Side-chain replacements in a helical minibinder against a YjbQ family protein

The binder covered a mixed surface on its target, a YjbQ family protein: an arginine-rich helix with acidic residues at one end, and neighboring loops that presented backbone groups and a tryptophan. The binder was a 63-residue design with two helices facing this surface. All structures and binding effects here were inferred by computation, and none was observed experimentally.

Target sequence: MRQQSHILLVRSSGQGLYECTDEVRRWVRATGIREGLLTLFVQHTSASLLIQENADPDVRSDLEDFFARLVPESGIAFRHRSEGPDDMPAHIRGALTQTQLSLPVTSGAPALGTWQGIFLFEHRRAPNERRIVLHLIGA

Starting binder sequence: SMTRKELLKLLAEDERHLAPQQELKAKYEAMGSGGEDKIRHAKERIRAYKSYIAETKRDLAAV

Folding the sequences together gives this model.
């Protein structure tokens, strides 16, 4: 049984979904671990992770639009206001989504279906660099 | 390191994922207007799978 960890850096240019499937797959391959459990953990409170369809970009746009309507940046009085109008909404969107993903690894690759991608969901408007911990344990 | 059997399994899976991507790209190309963004995304996925396949074939040649 082997273990490896890595910090994947994902650059975002504002709110939205940023696919990192290829980067994760390449790292898993480089570990030489063929069968195991991969954990992804985003080290931020204003970004999150999703497994979602990566075939039709309209799916991403619709998700982004939905969350913008669900947690608006105006019209709600928040006590936490010192970090700008998009900060508390970003925390809420993060709380409604996932900080962590667990993916089986089989034959040296994450066990993703044909249309599944791994996404960072950036909730802040400013450009950012986000840290995702990758941890793989297996044989 | 992966065995020959494991590499062949990985190759088969990636080839299985590639064919639908090529079919989807062709579908978007037949749409005419409104499909360019979708074609670009399909091309990116095709490129990724072809790269994975090429890497696995290189590894097979080494075992």
């Amino acid at each position: 049984m082997r273990q490896q960890s890595h910090i994947l850096l994902v650059r975002s240019s504002g709110q939205g979904l940023y696919e990192c499937t290829d980067e994760v797959r390449r790292w898993v391959r480089a570990t030489g671990i063929r069968e195991g459990l991969l954990t992804l953990f985003v080290q931020h409170t204003s970004a999150s992770l999703l497994i979602q369809e990566n075939a039709d970009p309209d799916v991403r746009s619709d998700l982004e639009d939905f969350f913008a309507r669900l947690v608006p940046e105006s019209g709600i009085a928040f006590r936490h206001r010192s970090e700008g109008p998009d900060d508390m909404p970003a925390h809420i969107r993060g709380a409604l989504t996932q900080t962590q993903l667990s993916l089986p690894v089989t034959s040296g690759a994450p066990a993703l279906g044909t249309w599944q991608g791994i996404f960072l969901f950036e909730h802040r408007r400013a450009p950012n660099e986000r840290r995702i911990v990758l941890h793989l344990i297996g044989a | 390191s992966m065995t020959r059997k494991e590499l062949l399994k990985l190759l088969a899976e990636d080839e299985r994922h590639l064919a639908p991507q090529q079919e989807l790209k062709a579908k978007y190309e037949a749409m005419g207007s409104g499909g360019e963004d979708k074609i670009r995304h399909a091309k990116e996925r095709i490129r990724a799978y072809k790269s994975y396949i090429a890497e696995t074939k290189r590894d097979l040649a080494a075992v």

Each variant was made from the best design so far, called the parent, and compared with it. Replacements always refer to the binder.

1. Asp14Arg/Tyr49His. In the first helix, Asp14 formed a salt bridge with target Arg25, while Tyr49 in the second only grazed target Arg25 and Thr114. Against the parent, the pair likely lost on binding, by a wide margin. No reliable bound arrangement emerged. Facing one arginine with another probably turned attraction into repulsion, though His49 may have contributed.

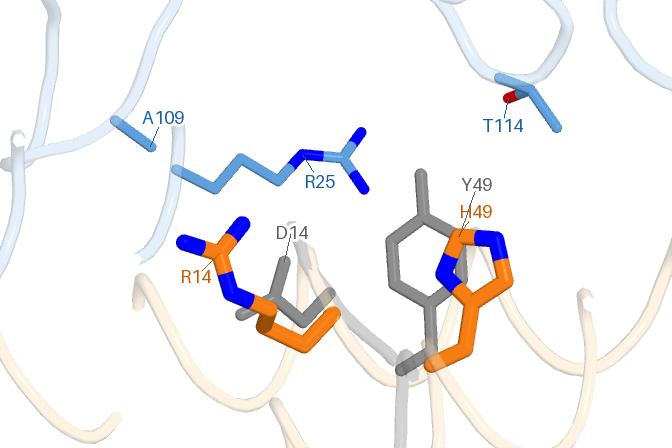
Asp14Arg/Tyr49His with target Arg25, Ala109 and Thr114, showing old side chains in gray, new ones in orange and target residues in blue. Throughout, dashed lines are the polar contacts of just the one model drawn; the text follows the consensus of the predictions, so the two can differ.

2. Leu10Tyr. Leu10, in the first helix, lay loosely against target Arg25, Arg29, Ser107 and Ala109. The variant was probably a worse binder. It could not be placed on the target with confidence, so the cause was uncertain, but a rigid ring may have been too bulky between the target's helix and loop.

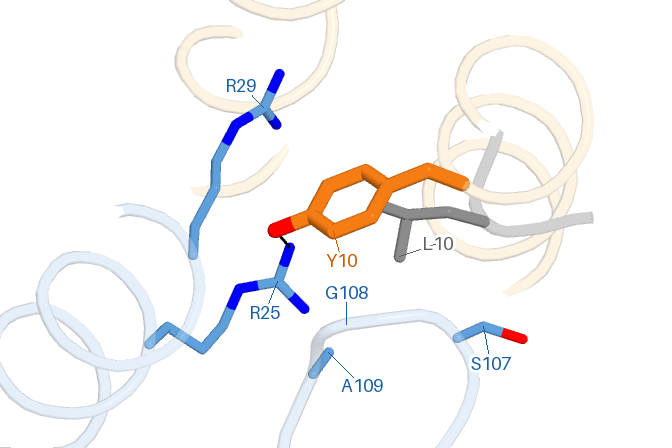
Leu10Tyr with target Arg25, Arg29 and the Ser107 to Ala109 loop.

3. Glu6Asp/His41Ala. Glu6, early in the first helix, made a salt bridge with target Arg34. His41, in the second, touched target Pro57 and hydrogen-bonded to target Arg60. The predicted binding call was a gain, and this became the parent. Asp6 kept the salt bridge, while Ala41 kept only the proline contact. The histidine's hydrogen bond thus looked dispensable, but the contacts did not explain the gain.

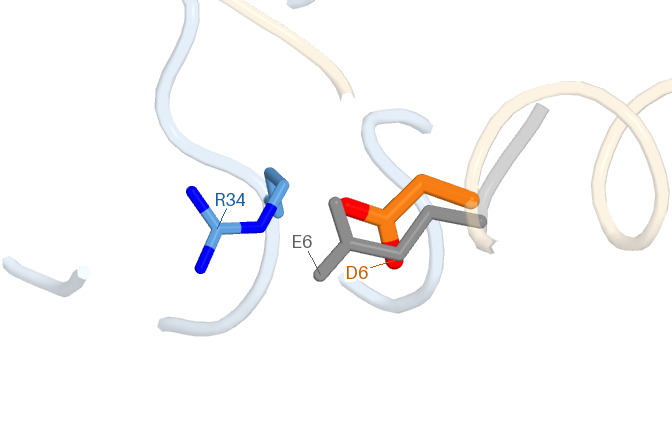
Glu6Asp with target Arg34.

4. Tyr52His. Tyr52, in the second helix, hydrogen-bonded to target Asp22 and rested against that residue and target Arg25. Relative to the parent, the computed outcome was a loss. His52 kept the hydrogen bond and touched target Arg25 and Arg26, but no longer packed against the aspartate, and binder Leu10 left target Arg29. The smaller ring probably covered this helix less well.

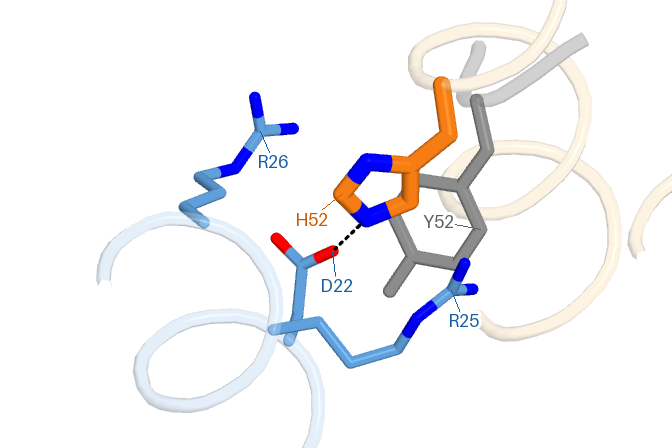
Tyr52His with target Asp22, Arg25 and Arg26.

5. Asp6Glu/Leu24Ile. Asp6 paired with target Arg34, and Leu24, in the first helix, lay against target Trp115. In the model, the replacements seemed to hurt binding. Both new residues kept the same partners, leaving no obvious cause. The longer acid or isoleucine's branching near the backbone may have fitted less well.

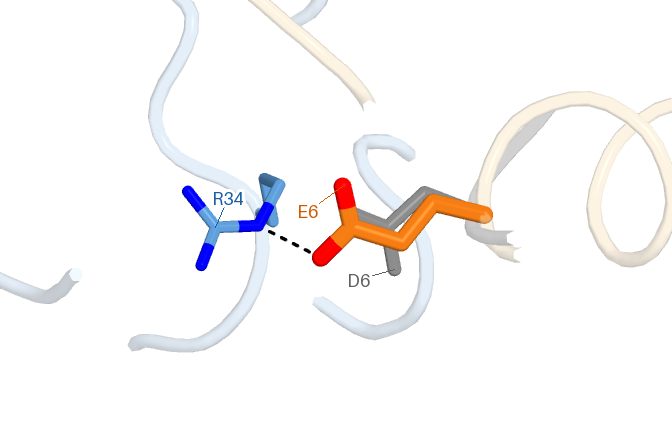
Asp6Glu with target Arg34.

6. Pro20Asp/Asp59Glu. Pro20, in the first helix, contacted target Thr114 and Trp115, and Asp59, late in the second, bridged to target Arg29. The variant was predicted to perform worse than the parent. Asp20 added a hydrogen bond to target Thr114 and Glu59 kept the bridge, but binder Leu10 and His17 lost contact with target Arg29 and Gly113, respectively. Partly burying a charge beside the tryptophan may have cost more than the new bond returned.

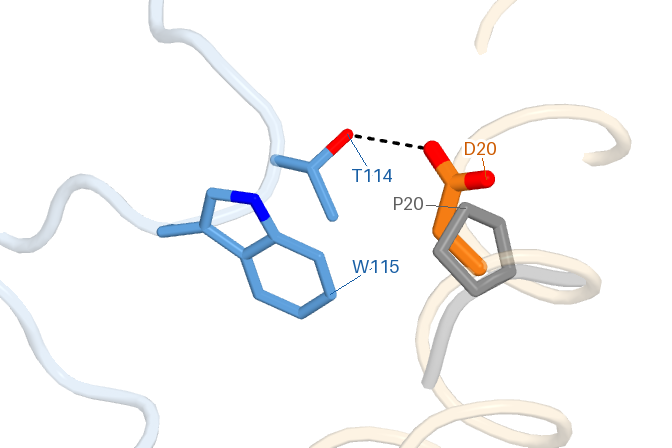
Pro20Asp with target Thr114 and Trp115.

7. Leu10Asn/Tyr52Gln. Leu10 touched target Arg29, while Tyr52 engaged target Asp22 and Arg25. Against the parent, this combination likely lost heavily on binding. The model gave no trustworthy complex. Removing the ring probably stripped cover from the target helix, and asparagine may have been too short to compensate, but the two effects could not be separated.

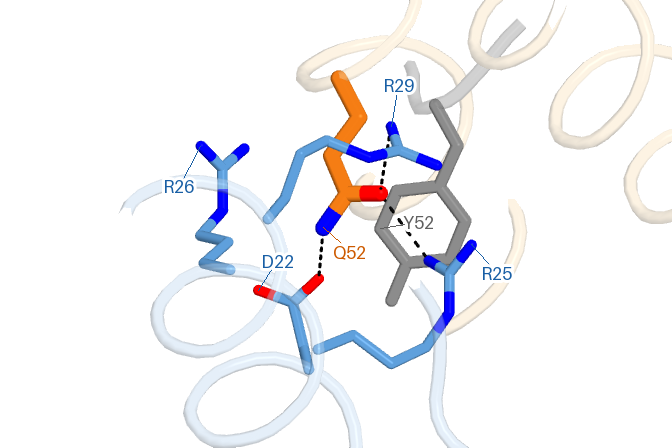
Tyr52Gln with target Asp22, Arg25, Arg26 and Arg29.

8. Gln21Phe. Gln21, in the first helix, hydrogen-bonded to the backbone of target Thr114 and touched target Trp115. The variant was probably a better binder and was carried forward. Phe21 gave up the hydrogen bond but nestled against target Ala55, Thr114 and Trp115, suggesting that this patch rewarded nonpolar coverage. Binder Leu24 also shifted from the tryptophan to target Ala55, and binder Arg45 gained a salt bridge with target Asp22.

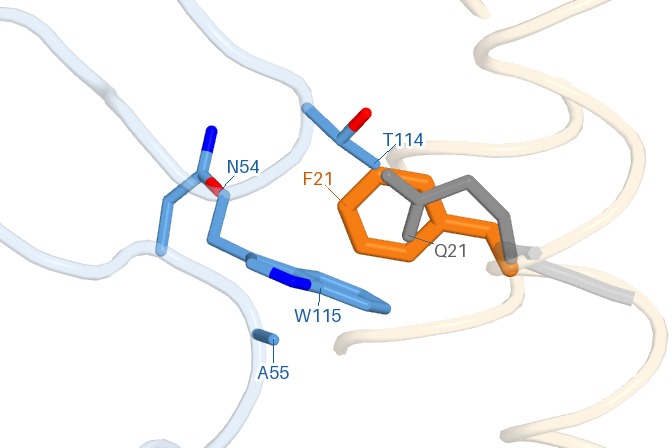
Gln21Phe with target Asn54, Ala55, Thr114 and Trp115.

9. Glu44Asp. Glu44, in the second helix, had no lasting contact with the target. The computed binding call was no change, and the parent stayed. Asp44 also found no partner, as might be expected from shortening an unengaged acid. A new hydrogen bond from binder His17 to the backbone of target Leu112 brought no evident benefit.

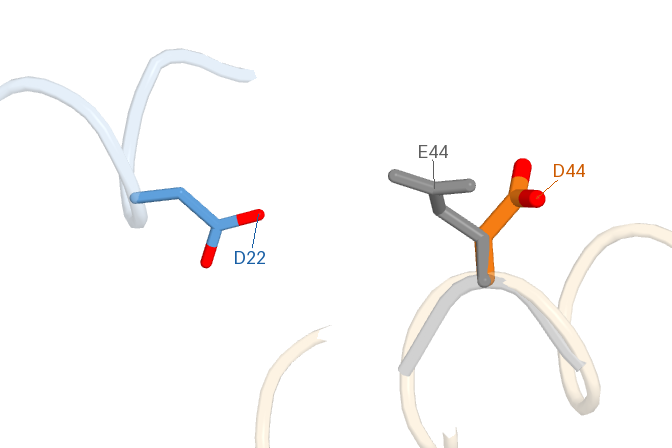
Glu44Asp with target Asp22.

10. Arg45Glu/Ala48Leu. Both sites lay in the second helix, where Arg45 bridged to target Asp22 and Ala48 just brushed it. Compared with the parent, the predicted outcome was a large loss. The binder sat differently, with Glu45 pairing with target Arg25 and Leu48 pressing on target Asp22. Reversing the charge beside that aspartate, crowding it with leucine, or both may have displaced the binder.

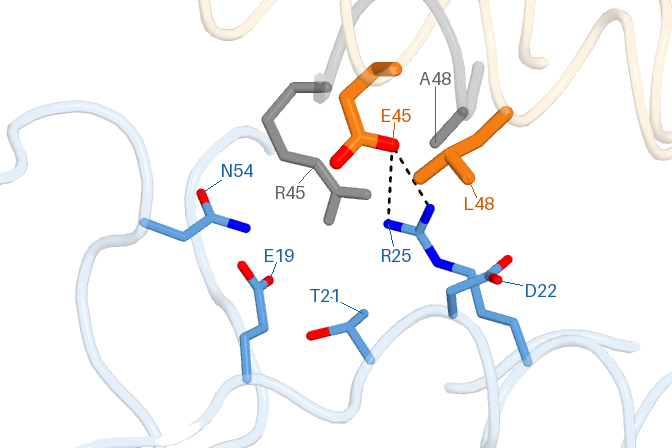
Arg45Glu/Ala48Leu with target Glu19, Asp22, Arg25 and Asn54.

11. Met2Leu/Pro20Ala. Met2, in the N-terminal loop, touched target Arg29, Arg34 and Gly108, and Pro20 touched target Thr114 and Trp115. These replacements seemed to help predicted binding and were kept. Leu2 additionally reached target Gly32 and Ser107, while Ala20 retained only the tryptophan. Binder Ser1 gained a backbone hydrogen bond with target Gly32, and binder Leu24 returned to target Trp115. A better-seated terminus or a more regular helix without proline could have explained the gain.

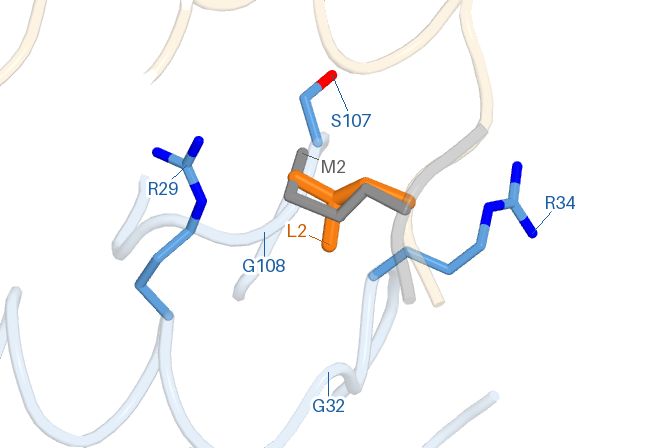
Met2Leu with target Arg29, Gly32, Arg34, Ser107 and Gly108.

12. Ala20Asp/Arg45Gln. Ala20 rested on target Trp115, and Arg45 paired with target Asp22. In the calculation, the variant performed worse than the parent. Asp20 again hydrogen-bonded to target Thr114, and Gln45 traded the salt bridge for hydrogen bonds to target Glu19 and Asn54. Neutral bonds may have been a poor substitute for the charge pair, although Asp20 had also appeared in an earlier losing variant.

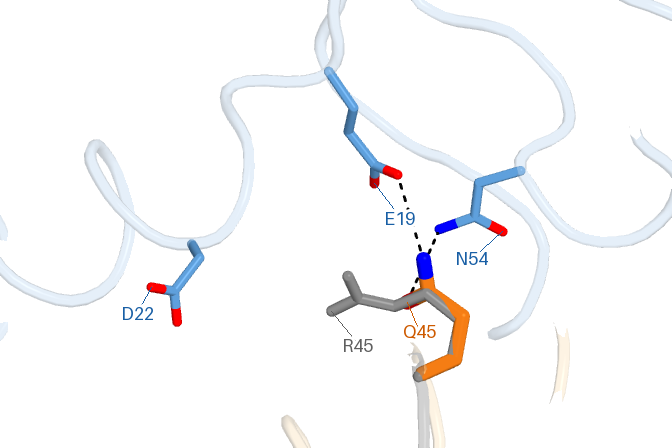
Arg45Gln with target Glu19, Asp22 and Asn54.

13. Arg45Lys/Asp59Arg. Arg45 and Asp59 formed salt bridges with target Asp22 and Arg29, respectively. Against the parent, the pair likely lost on binding. Lys45 switched to target Glu19 and touched target Asn54. Arg59 put a positive charge beside target Arg29, which also lost its packing with binder Leu2 and Glu55. Repulsion was a plausible cause, so lysine's own effect remained unclear.

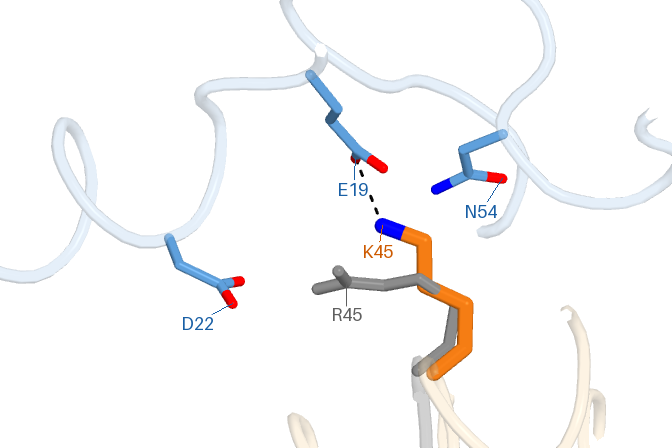
Arg45Lys with target Glu19, Asp22 and Asn54.

14. Asp14Asn/His17Asn. Asp14 bridged to target Arg25, and His17, a turn further along, touched and hydrogen-bonded to target Thr114. This was probably a neutral change for binding, and it was not adopted. Each asparagine hydrogen-bonded to its predecessor's partner, suggesting that a polar contact at position 14 could suffice without a negative charge.

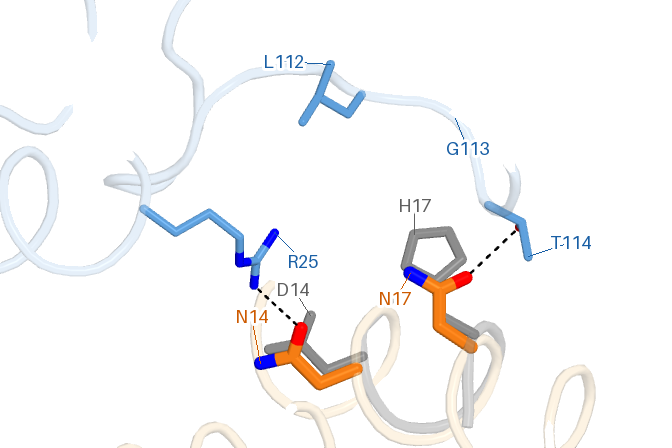
Asp14Asn/His17Asn with target Arg25, Leu112, Gly113 and Thr114.

15. Leu10Gln/Tyr52Trp. Leu10 only skimmed target Arg25, Arg29, Ser107 and Ala109, while Tyr52 hydrogen-bonded to target Asp22 and lay against target Arg25. The modelled binding call was a gain, giving a new parent. Gln10 hydrogen-bonded to both arginines and to the backbone of target Ser107 and Gly108. Trp52 kept the bond to the aspartate and spread across target Arg25, Arg26 and Arg29. Glutamine plausibly offered reach that asparagine lacked without tyrosine's bulk, and a broad indole suits arginine side chains, but neither replacement was tested alone.

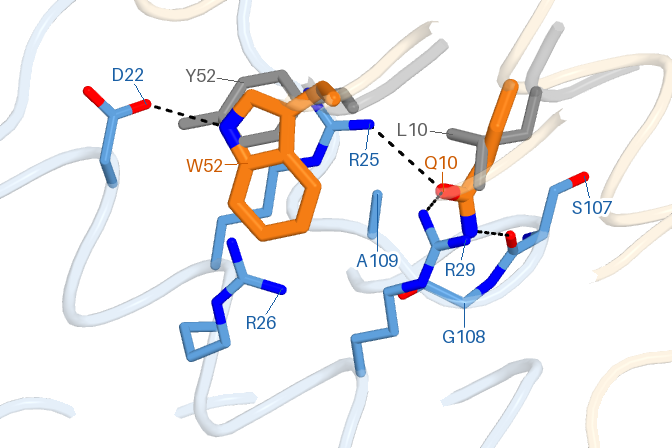
Leu10Gln/Tyr52Trp with target Asp22, Arg25, Arg26, Arg29 and the Ser107 to Ala109 loop.

16. Asp14Ser/Glu55Arg. Asp14 paired with target Arg25, and Glu55, in the second helix, with target Arg26 and Arg29. With the parent as reference, the expected binding outcome was a loss. Ser14 held no steady contact, and Arg55 sat near the like-charged target Arg26. Binder Gln10 and Trp52 also lost their hydrogen bonds to target Arg25 and Asp22, respectively. Removing both acids and adding a positive charge probably unsettled the network around the arginines.

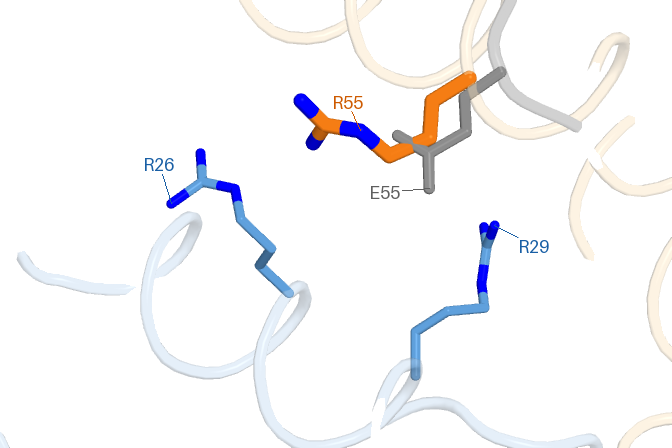
Glu55Arg with target Arg26 and Arg29.

17. Leu7Phe. Leu7, in the first helix, made only glancing contact with target Arg29. The replacement seemed not to matter for predicted binding and was left out. Phe7 remained just as peripheral, so its ring apparently found little to cover. Binder Leu2 moved from target Arg34 toward target Gly32 and Gly108.

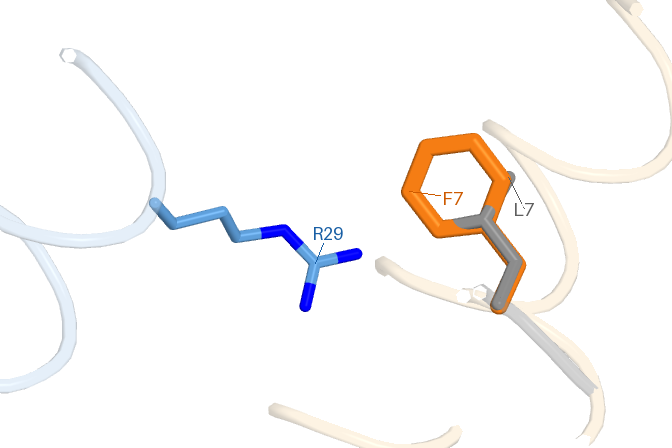
Leu7Phe with target Arg29.

18. Thr3Ser/Phe21Ile. Thr3, in the N-terminal loop, touched target Arg34, and Phe21 covered target Ala55, Thr114 and Trp115. The variant was predicted to perform far worse than the parent. Ser3 lost steady contact, and Ile21 reached only the tryptophan. Binder Arg45 lost its bridges to target Glu19 and Asp22, turning to target Asn54, and binder Gln10 lost its bond to target Arg25. Together with variant 8, this suggested that the ring helped seat the wider interface, though Ser3 may have shared responsibility.

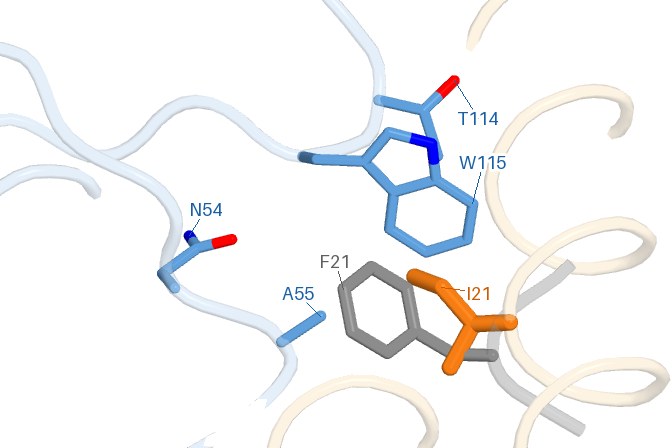
Phe21Ile with target Asn54, Ala55, Thr114 and Trp115.

The best design overall was variant 15, which carried Met2Leu/Glu6Asp/Leu10Gln/Pro20Ala/Gln21Phe/His41Ala/Tyr52Trp. Its modelled interface was confident, and it was predicted to bind far better than the starting design.

Final binder sequence: SLTRKDLLKQLAEDERHLAAFQELKAKYEAMGSGGEDKIRAAKERIRAYKSWIAETKRDLAAV

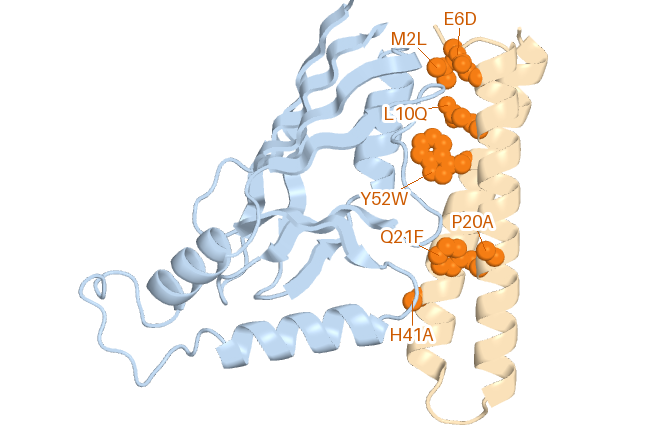
The whole final complex, with the target in pale blue, the binder in pale orange and side chains that differ from the start as orange spheres.

Along the target's arginine-rich helix, the predictions favored a large aromatic hydrogen-bond donor at binder position 52, glutamine at 10, acids at 55 and 59, and aspartate or asparagine at 14. Toward the acidic end, they favored binder Arg45, which reached target Glu19 and Asp22. Around target Trp115 they favored nonpolar side chains, most clearly phenylalanine at 21, flanked by alanine at 20 and leucine at 24, with a hydrogen-bonding residue at 17 for target Thr114.

At the edges, the favored design held target Arg34 with binder Leu2, Thr3 and Asp6. Binder Lys38, which was never varied, paired with target Asp56 and Asp58, and alanine at 41 sufficed against target Pro57. Binder positions 7 and 44 tolerated the replacements tried.

The predictions argued against tyrosine at 10 and histidine at 52. With less certainty, because these came in paired replacements, they also disfavored positive charges at 14, 55 or 59, aspartate at 20, removing the ring at 21 or 52, and giving up Arg45. Extra hydrogen bonds alone did not ensure a predicted gain, and the favored binder combined matched charges with broad aromatic coverage.